The surface this nanobody covers is mostly loop, edged by short stretches of helix. It offers a patch of aromatic and other nonpolar side chains, with polar and charged residues around it and the target's C-terminal tail alongside. The target is an HNH domain-containing protein from Rhizobiaceae, possibly one domain of a longer chain.

Target sequence: MRNSRKIKKLRNKAAQGQQWHCYYCREPMWDEDPRAFGERFSLSLGEALRYRCTAEHLHERGKAGADVERNVVAACRYCNRTRHRAKRPRDAASYAKHVRSRMEGGRWHPFRLRRQPDL

Starting nanobody: QWQLVESGGGLVQAGGSLRLSCTASGFTFPTYHMAWYRQTAGNEREWVAFIFLSGYAYYAKSVKGRFTISRDNAKNTVYLQMNSLKPEDTAVYYCATFEWDSRSPRLDIYWGQGTPVTVSS

Modelled complex:
Amino acid sequence: MRNSRKIKKLRNKAAQGQQWHCYYCREPMWDEDPRAFGERFSLSLGEALRYRCTAEHLHERGKAGADVERNVVAACRYCNRTRHRAKRPRDAASYAKHVRSRMEGGRWHPFRLRRQPDL
Amino acid sequence: QWQLVESGGGLVQAGGSLRLSCTASGFTFPTYHMAWYRQTAGNEREWVAFIFLSGYAYYAKSVKGRFTISRDNAKNTVYLQMNSLKPEDTAVYYCATFEWDSRSPRLDIYWGQGTPVTVSS
Repeated sequence: MRNSRKIKKLRNKAAQGQQWHCYYCREPMWDEDPRAFGERFSLSLGEALRYRCTAEHLHERGKAGADVERNVVAACRYCNRTRHRAKRPRDAASYAKHVRSRMEGGRWHPFRLRRQPDL
Repeated sequence: QWQLVESGGGLVQAGGSLRLSCTASGFTFPTYHMAWYRQTAGNEREWVAFIFLSGYAYYAKSVKGRFTISRDNAKNTVYLQMNSLKPEDTAVYYCATFEWDSRSPRLDIYWGQGTPVTVSS
């Protein structure tokens, strides 16, 4: 469970398959270079912190939540932290709907990153 | 509609450099993220590099530090500068773009024709 190399590999594979967008909020994420990210997206370093790419377990560890490819996605730091701040986090599907609803109303991130149009 | 055309491939010695270009036609290019993939015979296409429309970029581990992806939105072109080439970089290189559906996790990938690169030892 404390194999940080395994978790980072799973996260990066997931992020690549997600085109480096957050699983929940669909905003761009950074991995290693917050300053370059901030410059490219017009963010301060503090603002860029929200978009750091993190490993997100769809099911929490210690029960059905294994460190395996199907259970690990890439999520931005803010979405990951906010989900797990509660004593009983929402399940991933419910949380994704919650985040999308808040994004639609402009009540999730203080700003939207520049991103390609949706279909 | 969408057309992505790669160019700049060819034969190069190991240790050499090559710059690939991908020119897009279609009225939505400057608003799209772009990527390069490559494919060796008998294998699936593998991701090489990705660039957001902002210019922030990601690289596969095998090419990081040697390859640079960039874009020129005025020319509807994405580039792949390939330095310190190795025989293992021999492949057909494809540029790609994506359509993302915000209502579902669908991902549609649009491919170019490919440009072959051969790195001799």

Residues are numbered sequentially along each chain, not by an antibody scheme. Every structure and outcome here is a computed view of the interface, and none is a laboratory measurement. Each step changes the binder, starting from the best design so far, and is judged against that design.

What does G55L do in CDR2, where the glycine only grazes the target's R40? The variant is predicted to bind far worse. No reliable complex emerges, so there are no new contacts to read. The turn may need glycine's backbone freedom, or may lack room for a side chain.

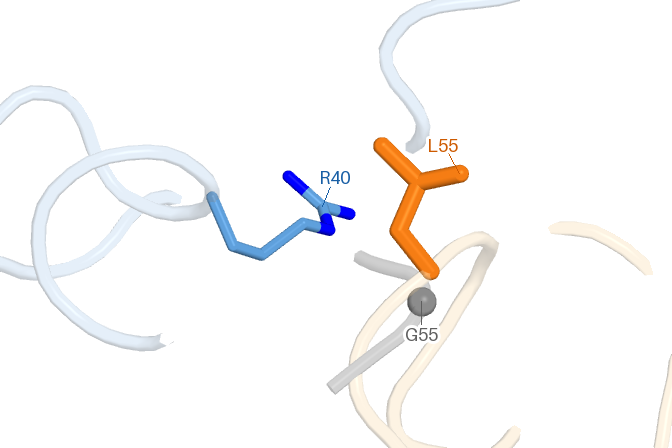
G55L near the target's R40, with the old residue in gray, the new one in orange and the target in blue. Throughout, dashed lines are the polar contacts of just the one model drawn; the text goes by what most predictions agree on, which may be fewer bonds.

What about G55D together with Y58L? Besides the glycine near target R40, this replaces a CDR2 tyrosine that rests against the target's W20 and W30 and hydrogen-bonds to the backbone of M29 and D31. The pair is expected to reduce affinity sharply, and the binder's placement becomes uncertain. Leucine has neither the ring nor the hydroxyl of tyrosine, but either change could be responsible.

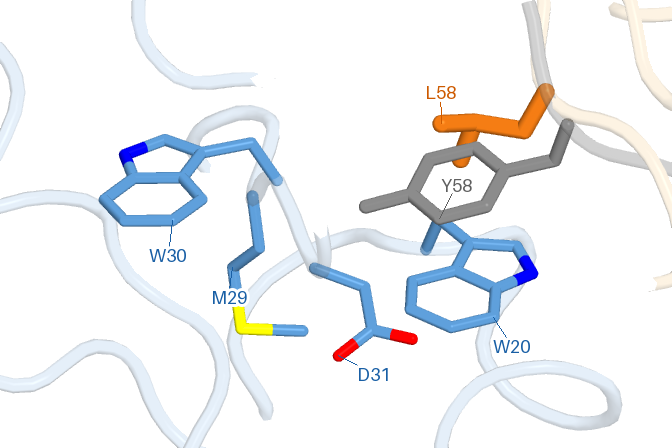
Y58L with the target's W20, M29, W30 and D31.

Does E99Q matter, at a CDR3 glutamate with no steady target contact? It is predicted to be harmless but no help, and is not kept. The glutamine lies against the target's L119, a contact that apparently adds little.

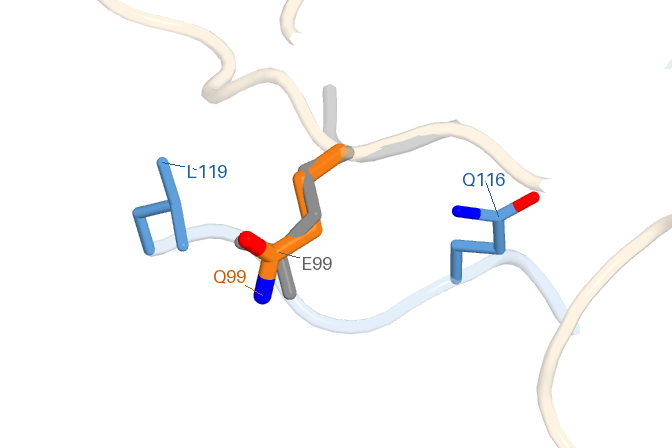
E99Q with the target's Q116 and L119.

How does F52K fare? This CDR2 phenylalanine sits among the target's W20, H21, P28 and F41. The lysine variant is a much poorer predicted binder, with no dependable position on the target. A charged, flexible chain probably suits this cluster of rings badly.

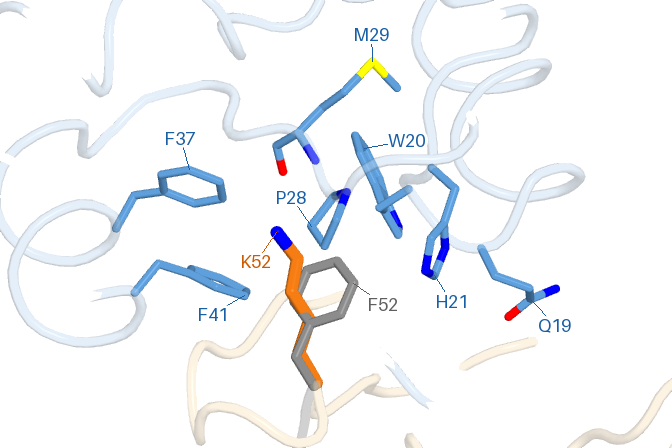
F52K laid onto the earlier design's pose, among target residues including W20, H21, P28 and F41.

What follows from D101S, at a CDR3 aspartate that makes no consistent contact? Predicted binding stays about the same, so the starting design stands. The serine finds no partner either. A hydrogen bond from binder H33 to target H21 disappears, which suggests that it contributes little.

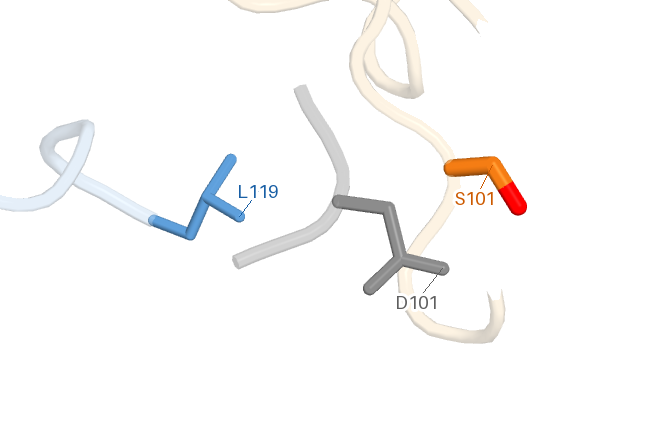
D101S near the target's L119.

What happens with L53Q, where the CDR2 leucine just brushes the target's R115? The change is expected to enhance affinity greatly, and gives the best design so far. The glutamine hydrogen-bonds to the backbone of target L113. Elsewhere, binder T31 settles against target R115, binder S102 bonds to the backbone of target L119, and binder H33 trades its hydrogen bond with target H21 for one with Q116. An amide can pair with exposed backbone as leucine cannot, and this may help hold the tail against the binder.

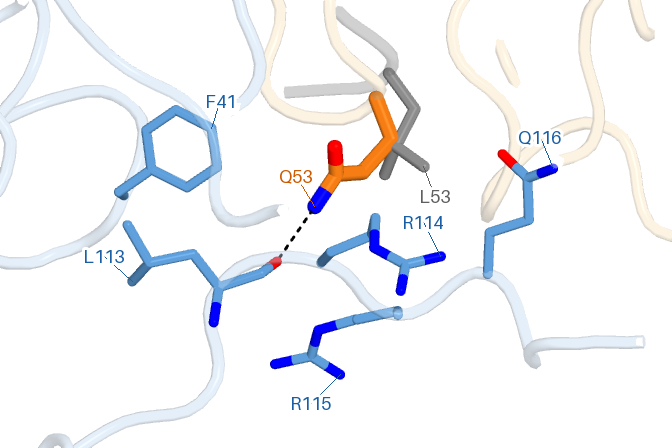
L53Q with the target's F41, L113, R114, R115 and Q116.

With Q53 carried forward, what do Y58N and S102Y do together? Y58 touches the target's W20, W30 and D31 and bonds to the backbone of M29 and D31, while S102 in CDR3 bonds to the backbone of target L119. This design is predicted to bind worse. N58 keeps only the contact with target W20. Y102 lies against target E104 and bonds through its own backbone to target R100. The losses at position 58 may outweigh these gains, though the two effects cannot be separated.

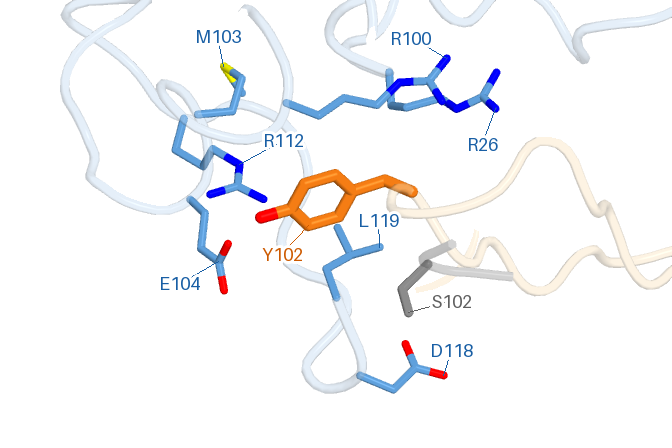
S102Y with target residues including R100, E104 and L119.

What if Y58D alone replaces that tyrosine, with its contacts to the target's W20, M29, W30 and D31? The change is predicted to be very harmful, and no convincing complex forms. Aspartate is probably too short to replace the ring and its hydrogen bonds, and it would bring negative charge close to the target's D31.

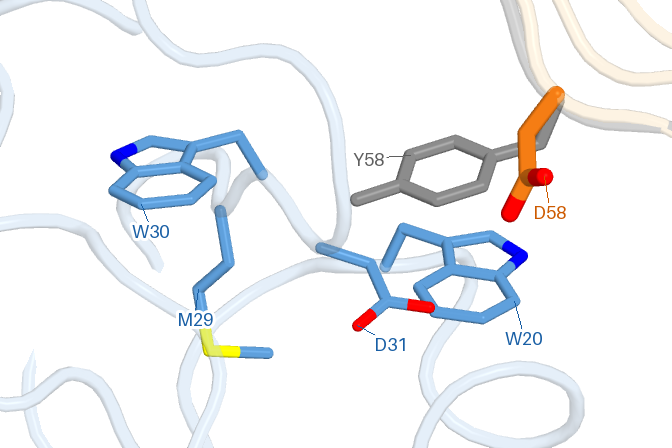
Y58D laid onto the earlier design's pose, with the target's W20, M29, W30 and D31.

How does G55Y fare at the glycine that skims target R40? Expected affinity falls steeply, and the binder has no well-defined placement. Leucine and tyrosine each fare badly here, as does the pair containing aspartate, which points to a need for glycine's small size or flexibility.

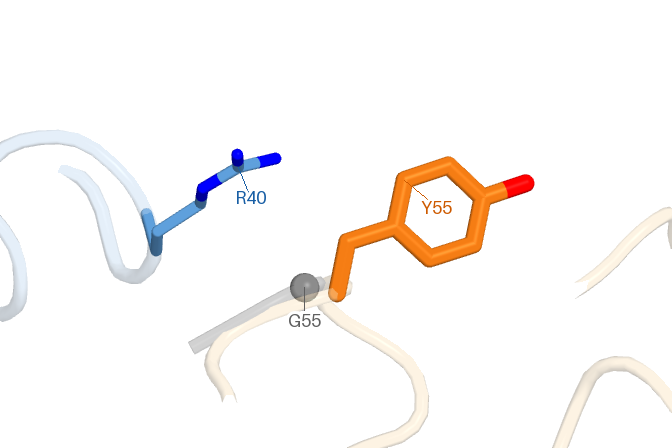
G55Y near the target's R40.

What is the effect of S104Q in CDR3, where the serine's backbone hydrogen-bonds to the target's R26? The result is a poorer predicted binder. Glutamine keeps the same backbone bond, so the contacts do not explain the decline.

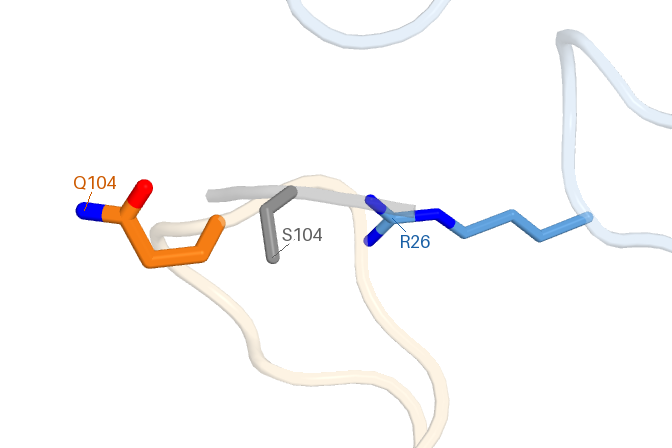
S104Q beside the target's R26.

What comes of combining F52E with Y58T? The phenylalanine meets the target's W20, H21, P28 and F41, and the tyrosine meets its W20, M29, W30 and D31. The combination is predicted to bind much worse, with no trustworthy arrangement of the two proteins. Removing two rings from around target W20 probably strips away much of the nonpolar packing, although the share of each is unknown.

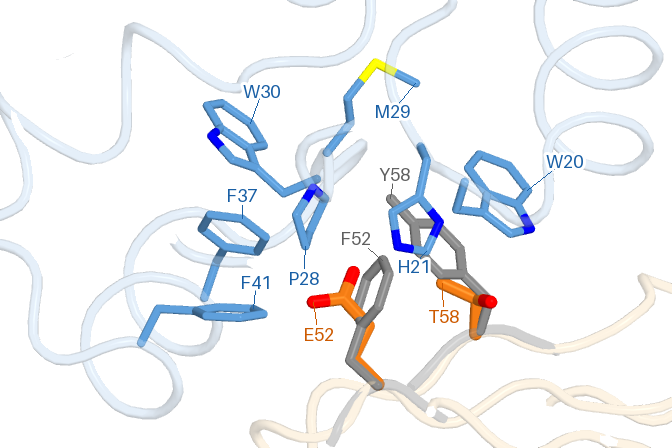
F52E and Y58T laid onto the earlier design's pose, with target residues including W20, P28, W30 and F41.

And E99Q with W100F, both in CDR3? In the best design so far, E99 lies against the target's L119, and W100 against its Q19, H21, R26 and R114. The pair is predicted to be helpful, and both changes are carried forward. Q99 stays on target L119. F100 keeps target Q19 and H21 and adds a backbone-to-backbone hydrogen bond with L119, while binder S102 loses its bond to that residue. Binder Y32 gains contact with target P117. The smaller ring may let the tail approach the CDR3 backbone. E99Q alone makes little difference in the starting design, but W100F is not tested alone, so the credit stays with the pair.

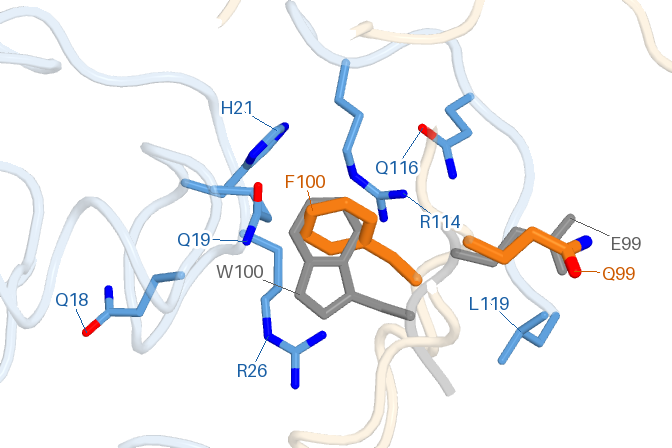
W100F and E99Q with target residues including Q19, H21, R26, R114 and L119.

What does Y56Q do to a CDR2 tyrosine lodged against the target's W30, A36, F37 and R40? It is expected to reduce affinity severely, and leaves the binding geometry unresolved. Glutamine probably cannot cover this largely nonpolar patch as a broad, flat ring does.

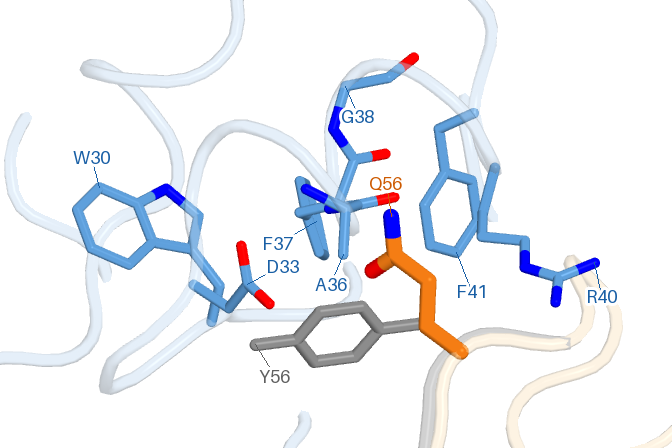
Y56Q laid onto the earlier design's pose, with target residues including W30, A36, F37 and R40.

How about F52L, at the ring surrounded by the target's W20, H21, P28 and F41? This variant is a far poorer predicted binder and cannot be placed reliably. Leucine is nonpolar, so hydrophobicity alone seems insufficient. Taken with the lysine and glutamate variants, it suggests that the site needs phenylalanine's size and aromatic shape.

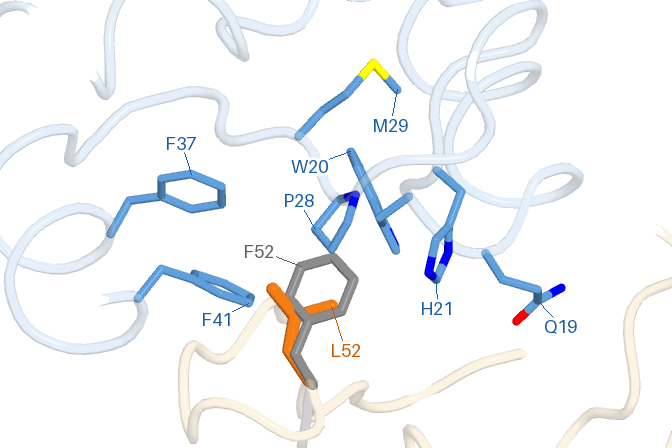
F52L laid onto the earlier design's pose, among target residues including W20, H21, P28 and F41.

What happens with H33A in CDR1, where the histidine touches the target's H21 and hydrogen-bonds to its Q116? The variant is predicted to bind better and becomes the best design so far. Alanine makes no steady contact, and binder Y58 loses its packing against target W30, so these contacts do not account for the gain. One possibility is that a smaller residue relieves crowding near the tail.

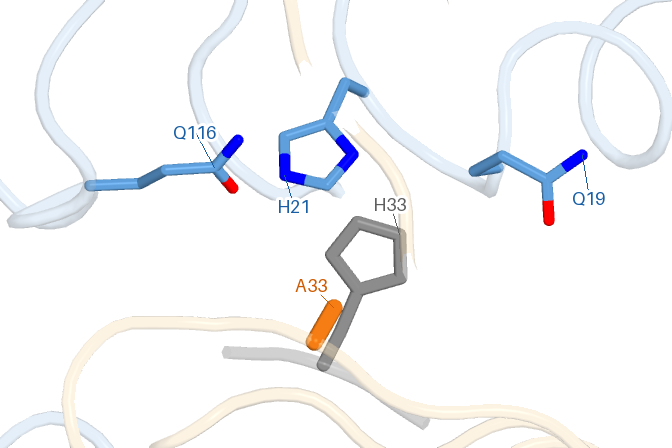
H33A with the target's Q19, H21 and Q116.

With A33 in place, what do F50N and Y56R do together? In CDR2, F50 rests on the target's Q19 and W20, and Y56 on its W30, A36, F37 and R40. The changes are predicted to be very harmful, and no credible complex results. Both remove aromatic packing, and arginine may also be repelled by target R40, but neither change can be blamed alone.

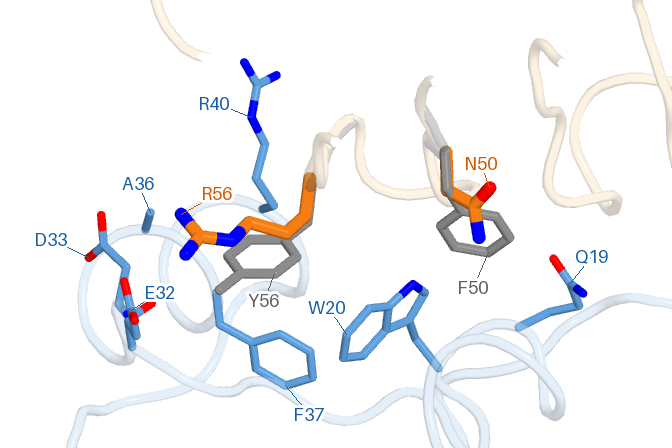
Y56R and F50N laid onto the earlier design's pose, with target residues including Q19, W20, F37 and R40.

Does T31I make a difference, at a CDR1 threonine that leans on the target's R115? Expected affinity is essentially unchanged, and threonine stays. Isoleucine touches both R115 and Q116 of the target, and binder Y37 gains a hydrogen bond to target Q19. Extra contacts evidently need not mean better predicted binding.

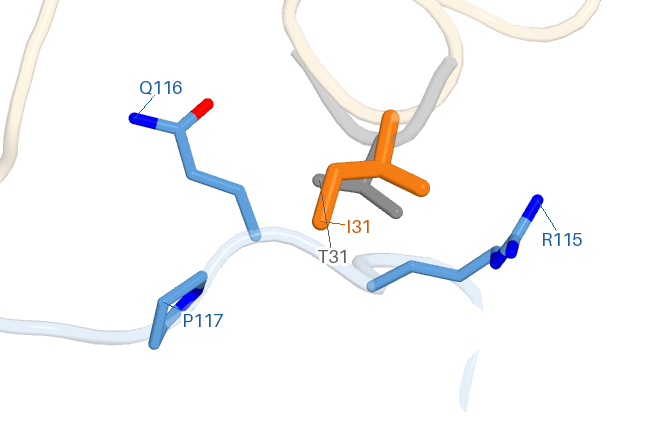
T31I with the target's R115, Q116 and P117.

The best design overall carries H33A, L53Q, E99Q and W100F. It is predicted to bind far better than the starting nanobody, and its interface is modelled with confidence.

Its sequence: QWQLVESGGGLVQAGGSLRLSCTASGFTFPTYAMAWYRQTAGNEREWVAFIFQSGYAYYAKSVKGRFTISRDNAKNTVYLQMNSLKPEDTAVYYCATFQFDSRSPRLDIYWGQGTPVTVSS

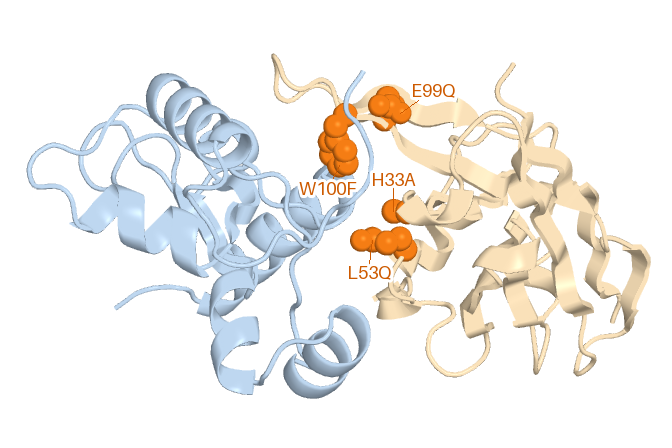
The whole final complex, with the target in pale blue, the binder in pale orange and the side chains that differ from the start as orange spheres.

Against this target, the predictions favor an aromatic CDR2 face. Binder F52 fits among the target's W20, H21, P28 and F41, and binder Y56 covers its W30, A36, F37 and R40. Binder Y58 combines packing on target W20 with hydrogen bonds to the backbone of M29 and D31. The binder's W47 and F50 also flank target W20, though neither is tested alone. Position 55 is best left as glycine.

Along the target's tail, the predictions favor hydrogen bonds to exposed backbone. In the final design, binder Q53 reaches target L113, binder Q99 reaches target P117, and the backbone of binder F100 pairs with target L119. They also prefer a small alanine to histidine at binder position 33, and serine to glutamine at 104. The changes to avoid are adding a bulky side chain at 55 and trading the rings at 52, 56 or 58 for charged, small polar or aliphatic residues.